# Fitting a minibinder to a helical site on a DUF7848 protein

The site posed a problem of mixed chemistry: a helix bearing leucine, methionine, alanine and glycine offered an uneven nonpolar surface, with glutamates at one end and arginine, histidine and tryptophan at the other. The target was a DUF7848 domain-containing protein from Streptomyces, and the starting design was a 90-residue helical minibinder.

Target sequence: MSLGNEDDKPPLYSAECVQCPEKSEPHEEQESPELWCLMHAGRAHHWEFRGIVTNFFKVTPEEHLGQQ

Starting binder: MSEEEIEERFRGFSLEELLAAFVVAIKMKKKNPESRFLNRLIEILQKMIEEKIEEAEENGENEEEIEEIEEMFRRAKEEIEEALEEAQSN

Folding the sequences together gives this model.
Amino acid sequence: MSLGNEDDKPPLYSAECVQCPEKSEPHEEQESPELWCLMHAGRAHHWEFRGIVTNFFKVTPEEHLGQQ
Amino acid sequence: MSEEEIEERFRGFSLEELLAAFVVAIKMKKKNPESRFLNRLIEILQKMIEEKIEEAEENGENEEEIEEIEEMFRRAKEEIEEALEEAQSN
Repeated sequence: MSLGNEDDKPPLYSAECVQCPEKSEPHEEQESPELWCLMHAGRAHHWEFRGIVTNFFKVTPEEHLGQQ
Repeated sequence: MSEEEIEERFRGFSLEELLAAFVVAIKMKKKNPESRFLNRLIEILQKMIEEKIEEAEENGENEEEIEEIEEMFRRAKEEIEEALEEAQSN
């Protein structure tokens, strides 16, 4: 049974440095976080990053009301 | 993004900083070998590094430092070629 939602939120992509608390802004495309990583590497000489994908889910009340 | 927009983002980077970015781009390419955007970034960084090396040679800057940077750049380029060959072998 799939979730029947009309959520228009696309996934957001961001990157975080593993070696410091800096992180990229979230973006709807992966290109900006990737570019951020390269710029950060050049400026800070940091080499390890984690990529983050934020997905949004909306569950309609009719699917989760205990009255089904 | 256009090449000009990407170059603007790296404007002001030193040769050492561009090389650091290039090395990270290679590592990211190894994990995502089919990324056309990473390929484009690598090509642009390569072009910018080559231009700065040529400018440094024309200005008569420290030849030993330039030779070291050229060797690091050559090794990094070999890593890209190896990664591409592995991606195409399957």

All structures and binding effects described here were computed, not measured.

## 1. Leu38Tyr

All told, the Leu38Tyr variant was predicted to bind more weakly than the starting design. Binder Leu38, in helix 3, had rested against target Glu34. The variant could not be placed reliably, so crowding by the larger ring remained a conjecture. Leucine stayed.

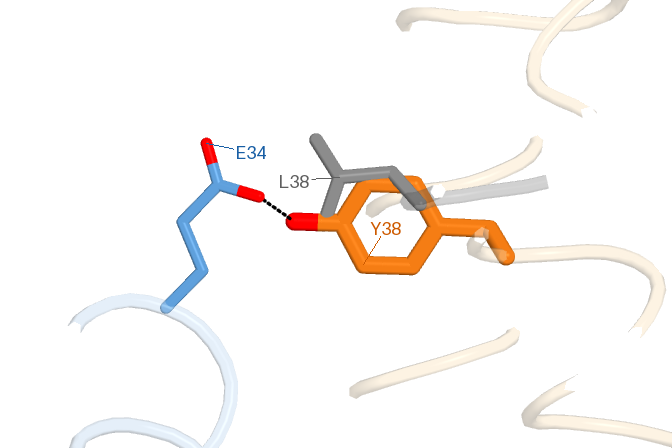
Binder Leu38Tyr beside target Glu34, with the old side chain gray, the new one orange and the target residue blue. Throughout, dashed lines are the polar contacts of just the one model drawn; the text goes by what most predictions agree on, which may be fewer bonds.

## 2. Met1Tyr

When Met1Tyr was present, the binder's modelled hold stayed about the same. The terminal methionine had touched target Leu35; tyrosine also reached Glu31 and hydrogen-bonded to Ser32. Contacts from a potentially mobile chain end may have been worth little, and the mutation was not kept.

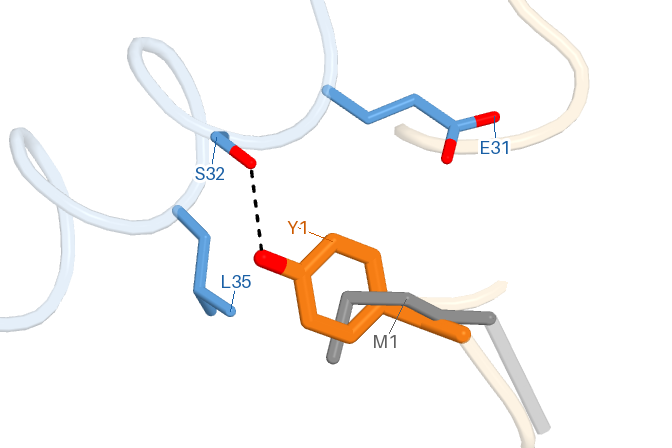
Met1Tyr with target Glu31, Ser32 and Leu35.

## 3. Glu7Lys + Ile66Val + Gln88Lys

With Glu7Lys + Ile66Val + Gln88Lys, predicted binding held steady. These positions in helices 1 and 4 made no lasting target contact before or after, which probably explained the indifference to added positive charge. The starting design remained the best so far.

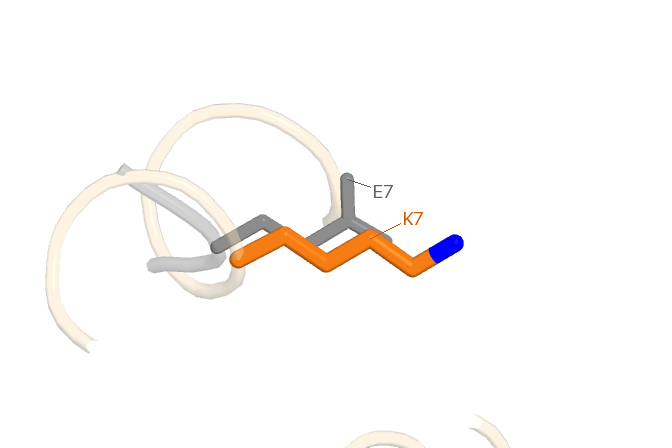
Glu7Lys, with no target residue near enough to draw.

## 4. Phe13Val

Overall, the Phe13Val variant was predicted to bind far more weakly. Phe13, in the loop before helix 2, had lain against target Met39 and Arg43. No dependable complex emerged with valine, which may have been too short to cover those long side chains. Phenylalanine was retained.

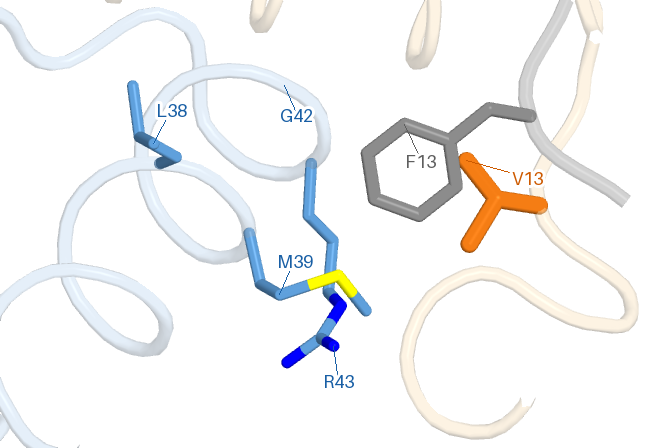
Phe13Val with target Leu38, Met39, Gly42 and Arg43.

## 5. Glu34Gly

With Glu34Gly in place, the computed hold was essentially unchanged. Neither glutamate nor glycine at this binder loop position engaged the target consistently, and the mutation was set aside.

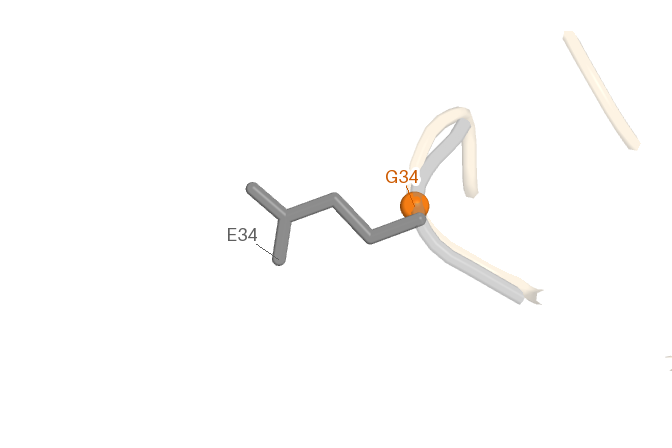
Binder Glu34Gly, with no target residue close enough to show.

## 6. Ala20Ile

With Ala20Ile, predicted binding improved. Alanine in helix 2 had reached only target Trp47, whereas isoleucine also met Ala41, Gly42 and His45. The larger nonpolar side chain plausibly filled space left open by the target's small alanine and glycine. This became the best design so far.

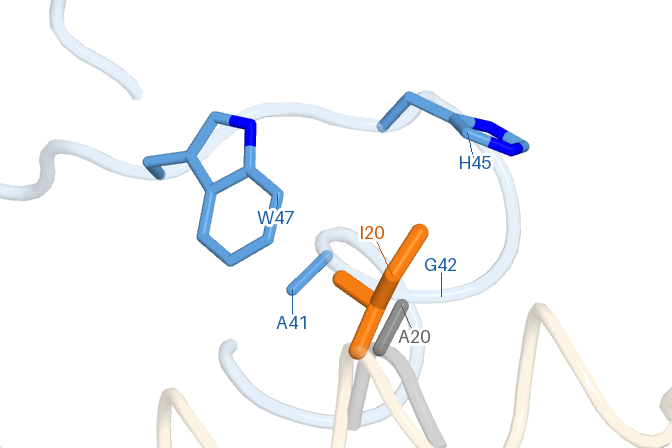
Ala20Ile with target Ala41, Gly42, His45 and Trp47.

## 7. Glu16Arg + Val24Phe + Phe37Trp

All told, the Glu16Arg + Val24Phe + Phe37Trp variant was predicted to bind far more weakly and was discarded. In helix 2, position 16 lost a glancing contact with target His45, while Phe24 added target Cys37 and Phe49. Trp37, in helix 3, traded packing against target Leu35 for a hydrogen bond to Glu34. Binder Ile20 and Ala21 lost target Ala41 and Leu38, respectively, suggesting that added bulk displaced helix 2, though no mutation was isolated.

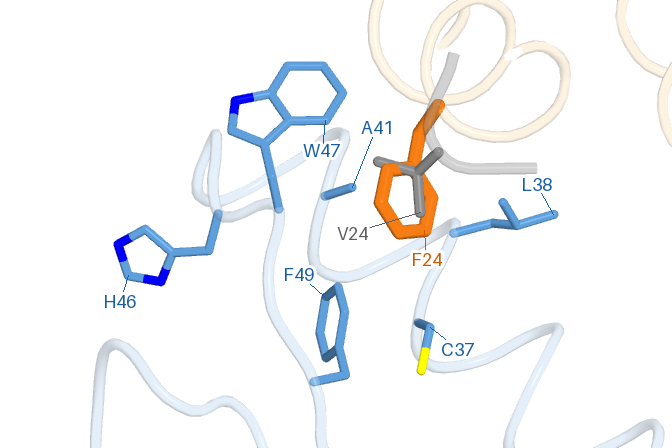
Val24Phe with target Cys37, Leu38, Ala41, Trp47 and Phe49.

## 8. Phe13Tyr + Ala21Ser + Lys27Arg

Provided Phe13Tyr + Ala21Ser + Lys27Arg were present, the modelled hold tightened, and all three were carried forward. Tyr13 preserved the ring's packing and hydrogen-bonded to the backbone of target Met39. In helix 2, Ser21 stayed against target Leu38 and bonded to the backbone of Leu38 and Gly42, while Arg27, unlike lysine, grazed Trp47. The new hydroxyls may have added polar anchors with little bulk, but credit belonged to the set.

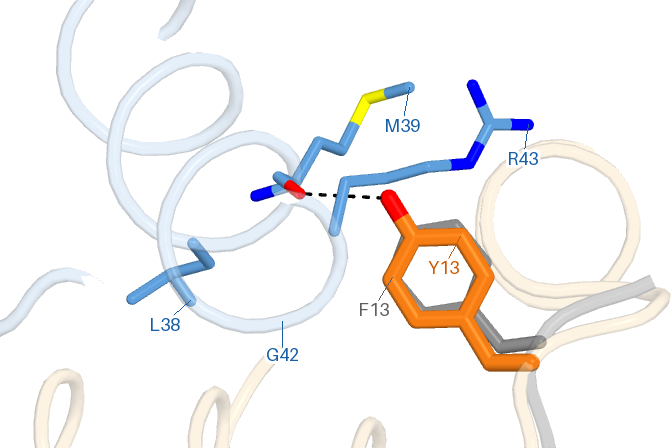
Phe13Tyr with target Leu38, Met39, Gly42 and Arg43.

## 9. Phe10Met + Glu17His + Val23Trp

With Phe10Met + Glu17His + Val23Trp, predicted binding weakened sharply, and the set was dropped. Phe10 in helix 1 had covered target Leu35, Leu38 and Met39, while Glu17 and Val23 in helix 2 had met Gly42 and Trp47, respectively. Without a trustworthy bound model, loss of the phenyl ring could not be distinguished from crowding elsewhere.

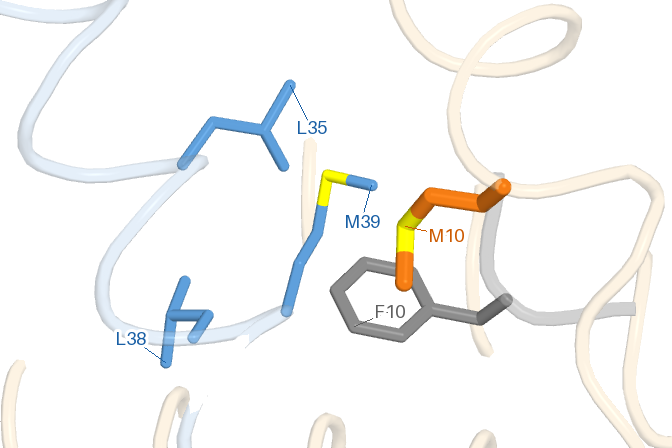
Phe10Met with target Leu35, Leu38 and Met39.

## 10. Ser35Arg

On balance, the Ser35Arg variant was predicted to bind more strongly. The loop serine had hydrogen-bonded to target Glu34; arginine formed a salt bridge with it and reached Gln30 for packing and a hydrogen bond. Its length and charge apparently suited this acidic edge, although binder Phe37 lost target Leu35. The mutation was kept.

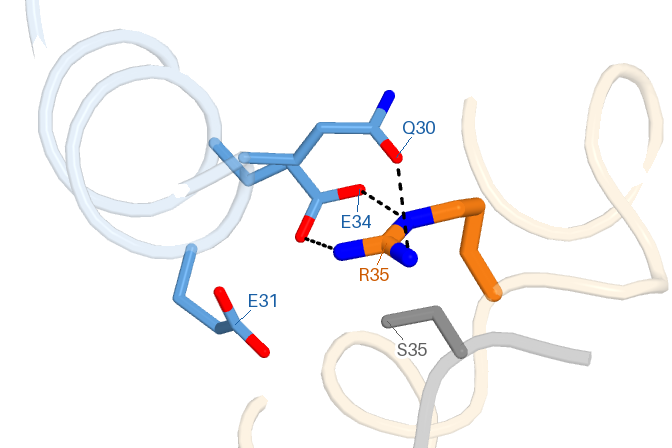
Ser35Arg with target Gln30, Glu31 and Glu34.

## 11. Glu16Ser + Glu17His + Phe37Met

Once Glu16Ser + Glu17His + Phe37Met were present, the computed hold loosened greatly, and none was kept. Position 16 lost its faint contact with target His45, but His17 stayed against Gly42 and gained hydrogen bonds to that residue's backbone and to His45. Met37 still touched target Glu31. These contacts did not explain the decline.

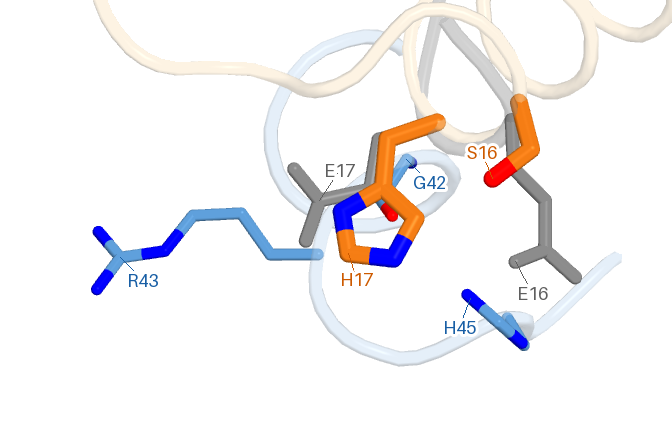
Glu17His and Glu16Ser with target Gly42, Arg43 and His45.

## 12. Val24Leu

With Val24Leu, predicted binding fell steeply. Valine had nestled among target Leu38, Ala41, Trp47 and Phe49; leucine retained only Trp47. Binder Phe10, Tyr13 and Ile20 also lost packing, despite new hydrogen bonds elsewhere. The longer side chain seemed to shift the binder out of a close fit, and valine stayed.

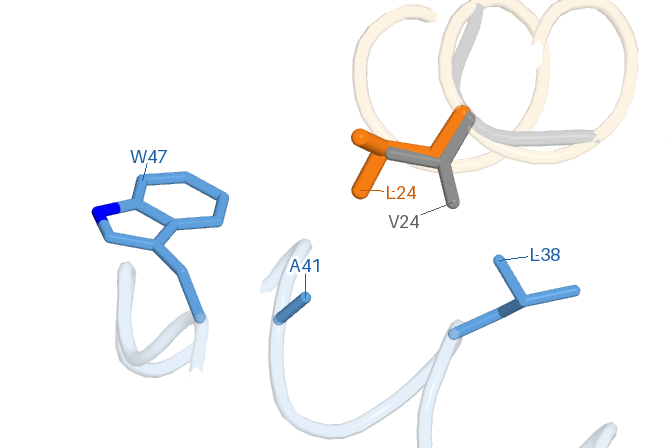
Val24Leu with target Leu38, Ala41 and Trp47, the old binder overlaid on the new pose.

## 13. Met1Leu + Val24Leu + Asn90Gln

All told, the Met1Leu + Val24Leu + Asn90Gln variant was predicted to bind far more weakly and was rejected. Position 1 exchanged target Leu35 for Glu31 and a backbone hydrogen bond to Glu29, while position 90 remained unengaged. Leu24 lost target Leu38 and Phe49, and the other packing losses of step 12 recurred, making it the likely cause.

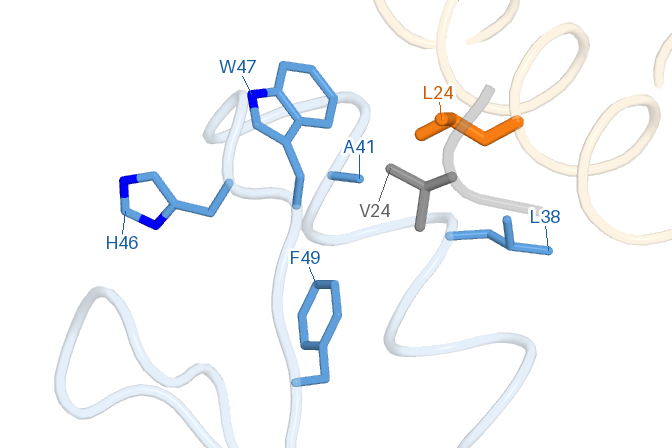
Val24Leu with target Leu38, Ala41, His46, Trp47 and Phe49.

## 14. Tyr13Leu + Arg35Glu + Phe37Trp

When Tyr13Leu + Arg35Glu + Phe37Trp were present, the expected hold loosened severely, and the set was discarded. It removed the ring covering target Met39, Gly42 and Arg43, made the salt-bridge partner of target Glu34 acidic, and enlarged the residue beside target Glu31. Any of these could have mattered, as the bound arrangement was uncertain.

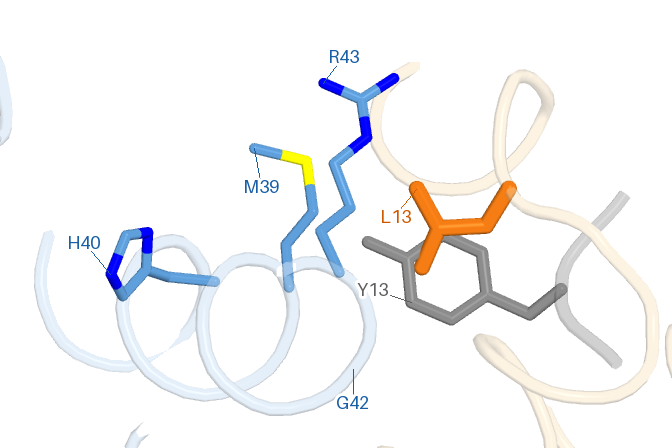
Tyr13Leu with target Met39, His40, Gly42 and Arg43.

## 15. Ala25Ile

With Ala25Ile, predicted binding weakened greatly. Both residues touched target Leu38 from helix 2, but with isoleucine, binder Phe10 lost that leucine, and Tyr13 and Glu17 lost target Gly42. Extra volume at an already close contact probably wedged the surfaces apart. Alanine was retained.

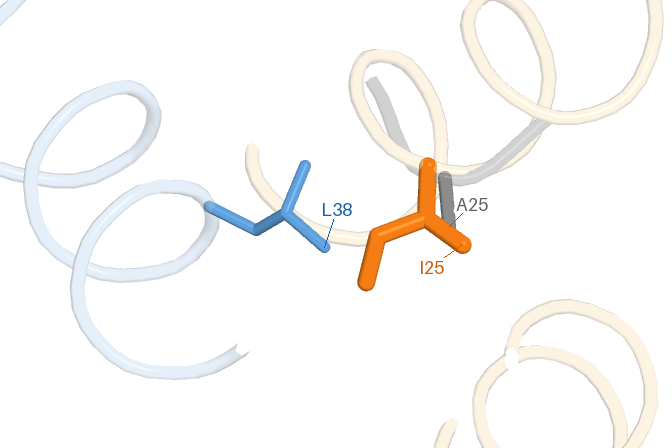
Ala25Ile with target Leu38, the old binder overlaid on the new pose.

## 16. Ser21Asp

Overall, the Ser21Asp variant was predicted to bind far more weakly. Aspartate kept the hydrogen bond to the target backbone at Gly42 but lost the one at Leu38, and neighbouring packing thinned. A carboxylate cannot donate hydrogen bonds as a hydroxyl can, and burying its charge was probably costly. Serine stayed.

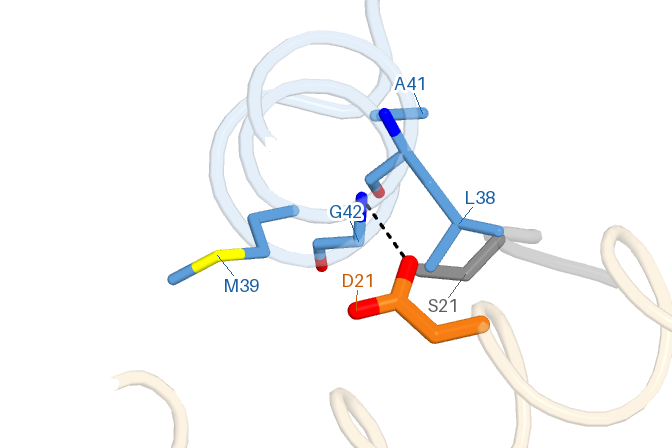
Ser21Asp with target Leu38, Met39, Ala41 and Gly42.

## 17. Phe10Trp + Val24Phe + Arg35Pro

With Phe10Trp + Val24Phe + Arg35Pro in place, the modelled hold loosened, and the set was not adopted. Trp10 kept the same partners and Phe24 added target Cys37, but Pro35 gave up target Gln30 and Glu34. Binder Ile20 again lost target Ala41, and Ser21 lost its bond to Gly42. Both crowding and the missing salt bridge were plausible causes.

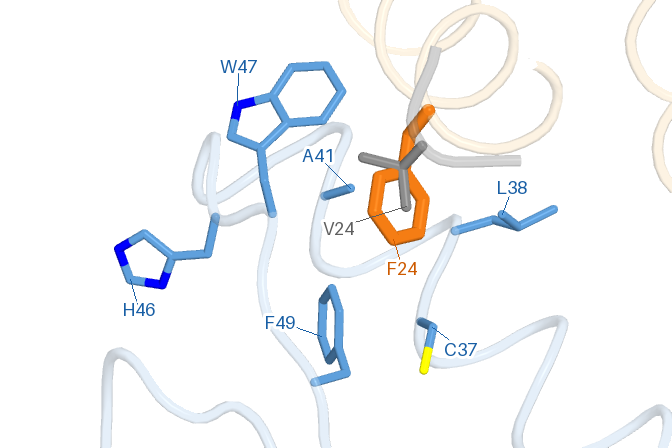
Val24Phe among target Cys37, Leu38, Ala41, Trp47 and Phe49.

## The resulting design and the target's preferences

The best design overall came from step 10, carried Phe13Tyr + Ala20Ile + Ala21Ser + Lys27Arg + Ser35Arg, and was predicted to bind far more strongly than the starting design.

Final binder: MSEEEIEERFRGYSLEELLISFVVAIRMKKKNPERRFLNRLIEILQKMIEEKIEEAEENGENEEEIEEIEEMFRRAKEEIEEALEEAQSN

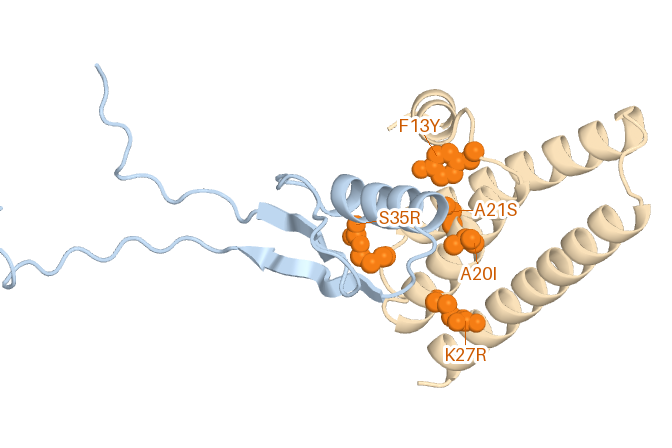
The final complex, with the target pale blue, the binder pale orange and side chains that differ from the start as orange spheres.

The predictions favored close nonpolar cover of target Leu35, Leu38, Met39 and Trp47. Aromatic rings at binder positions 10 and 13 supplied part of it, and helix 2 needed side chains matched to the available space: isoleucine at 20, valine at 24 and alanine at 25. They also favored arginine at 35, facing target Gln30 and Glu34, and hydroxyls at 13 and 21 directed at the target backbone, although those hydroxyls were introduced only together with Arg27.

The predictions argued against more bulk at binder positions 24 and 25, a short aliphatic residue at 13, a carboxylate at 21 and tyrosine at 38. They favored larger side chains where the target left room, and where the neighbouring residues could largely keep their contacts.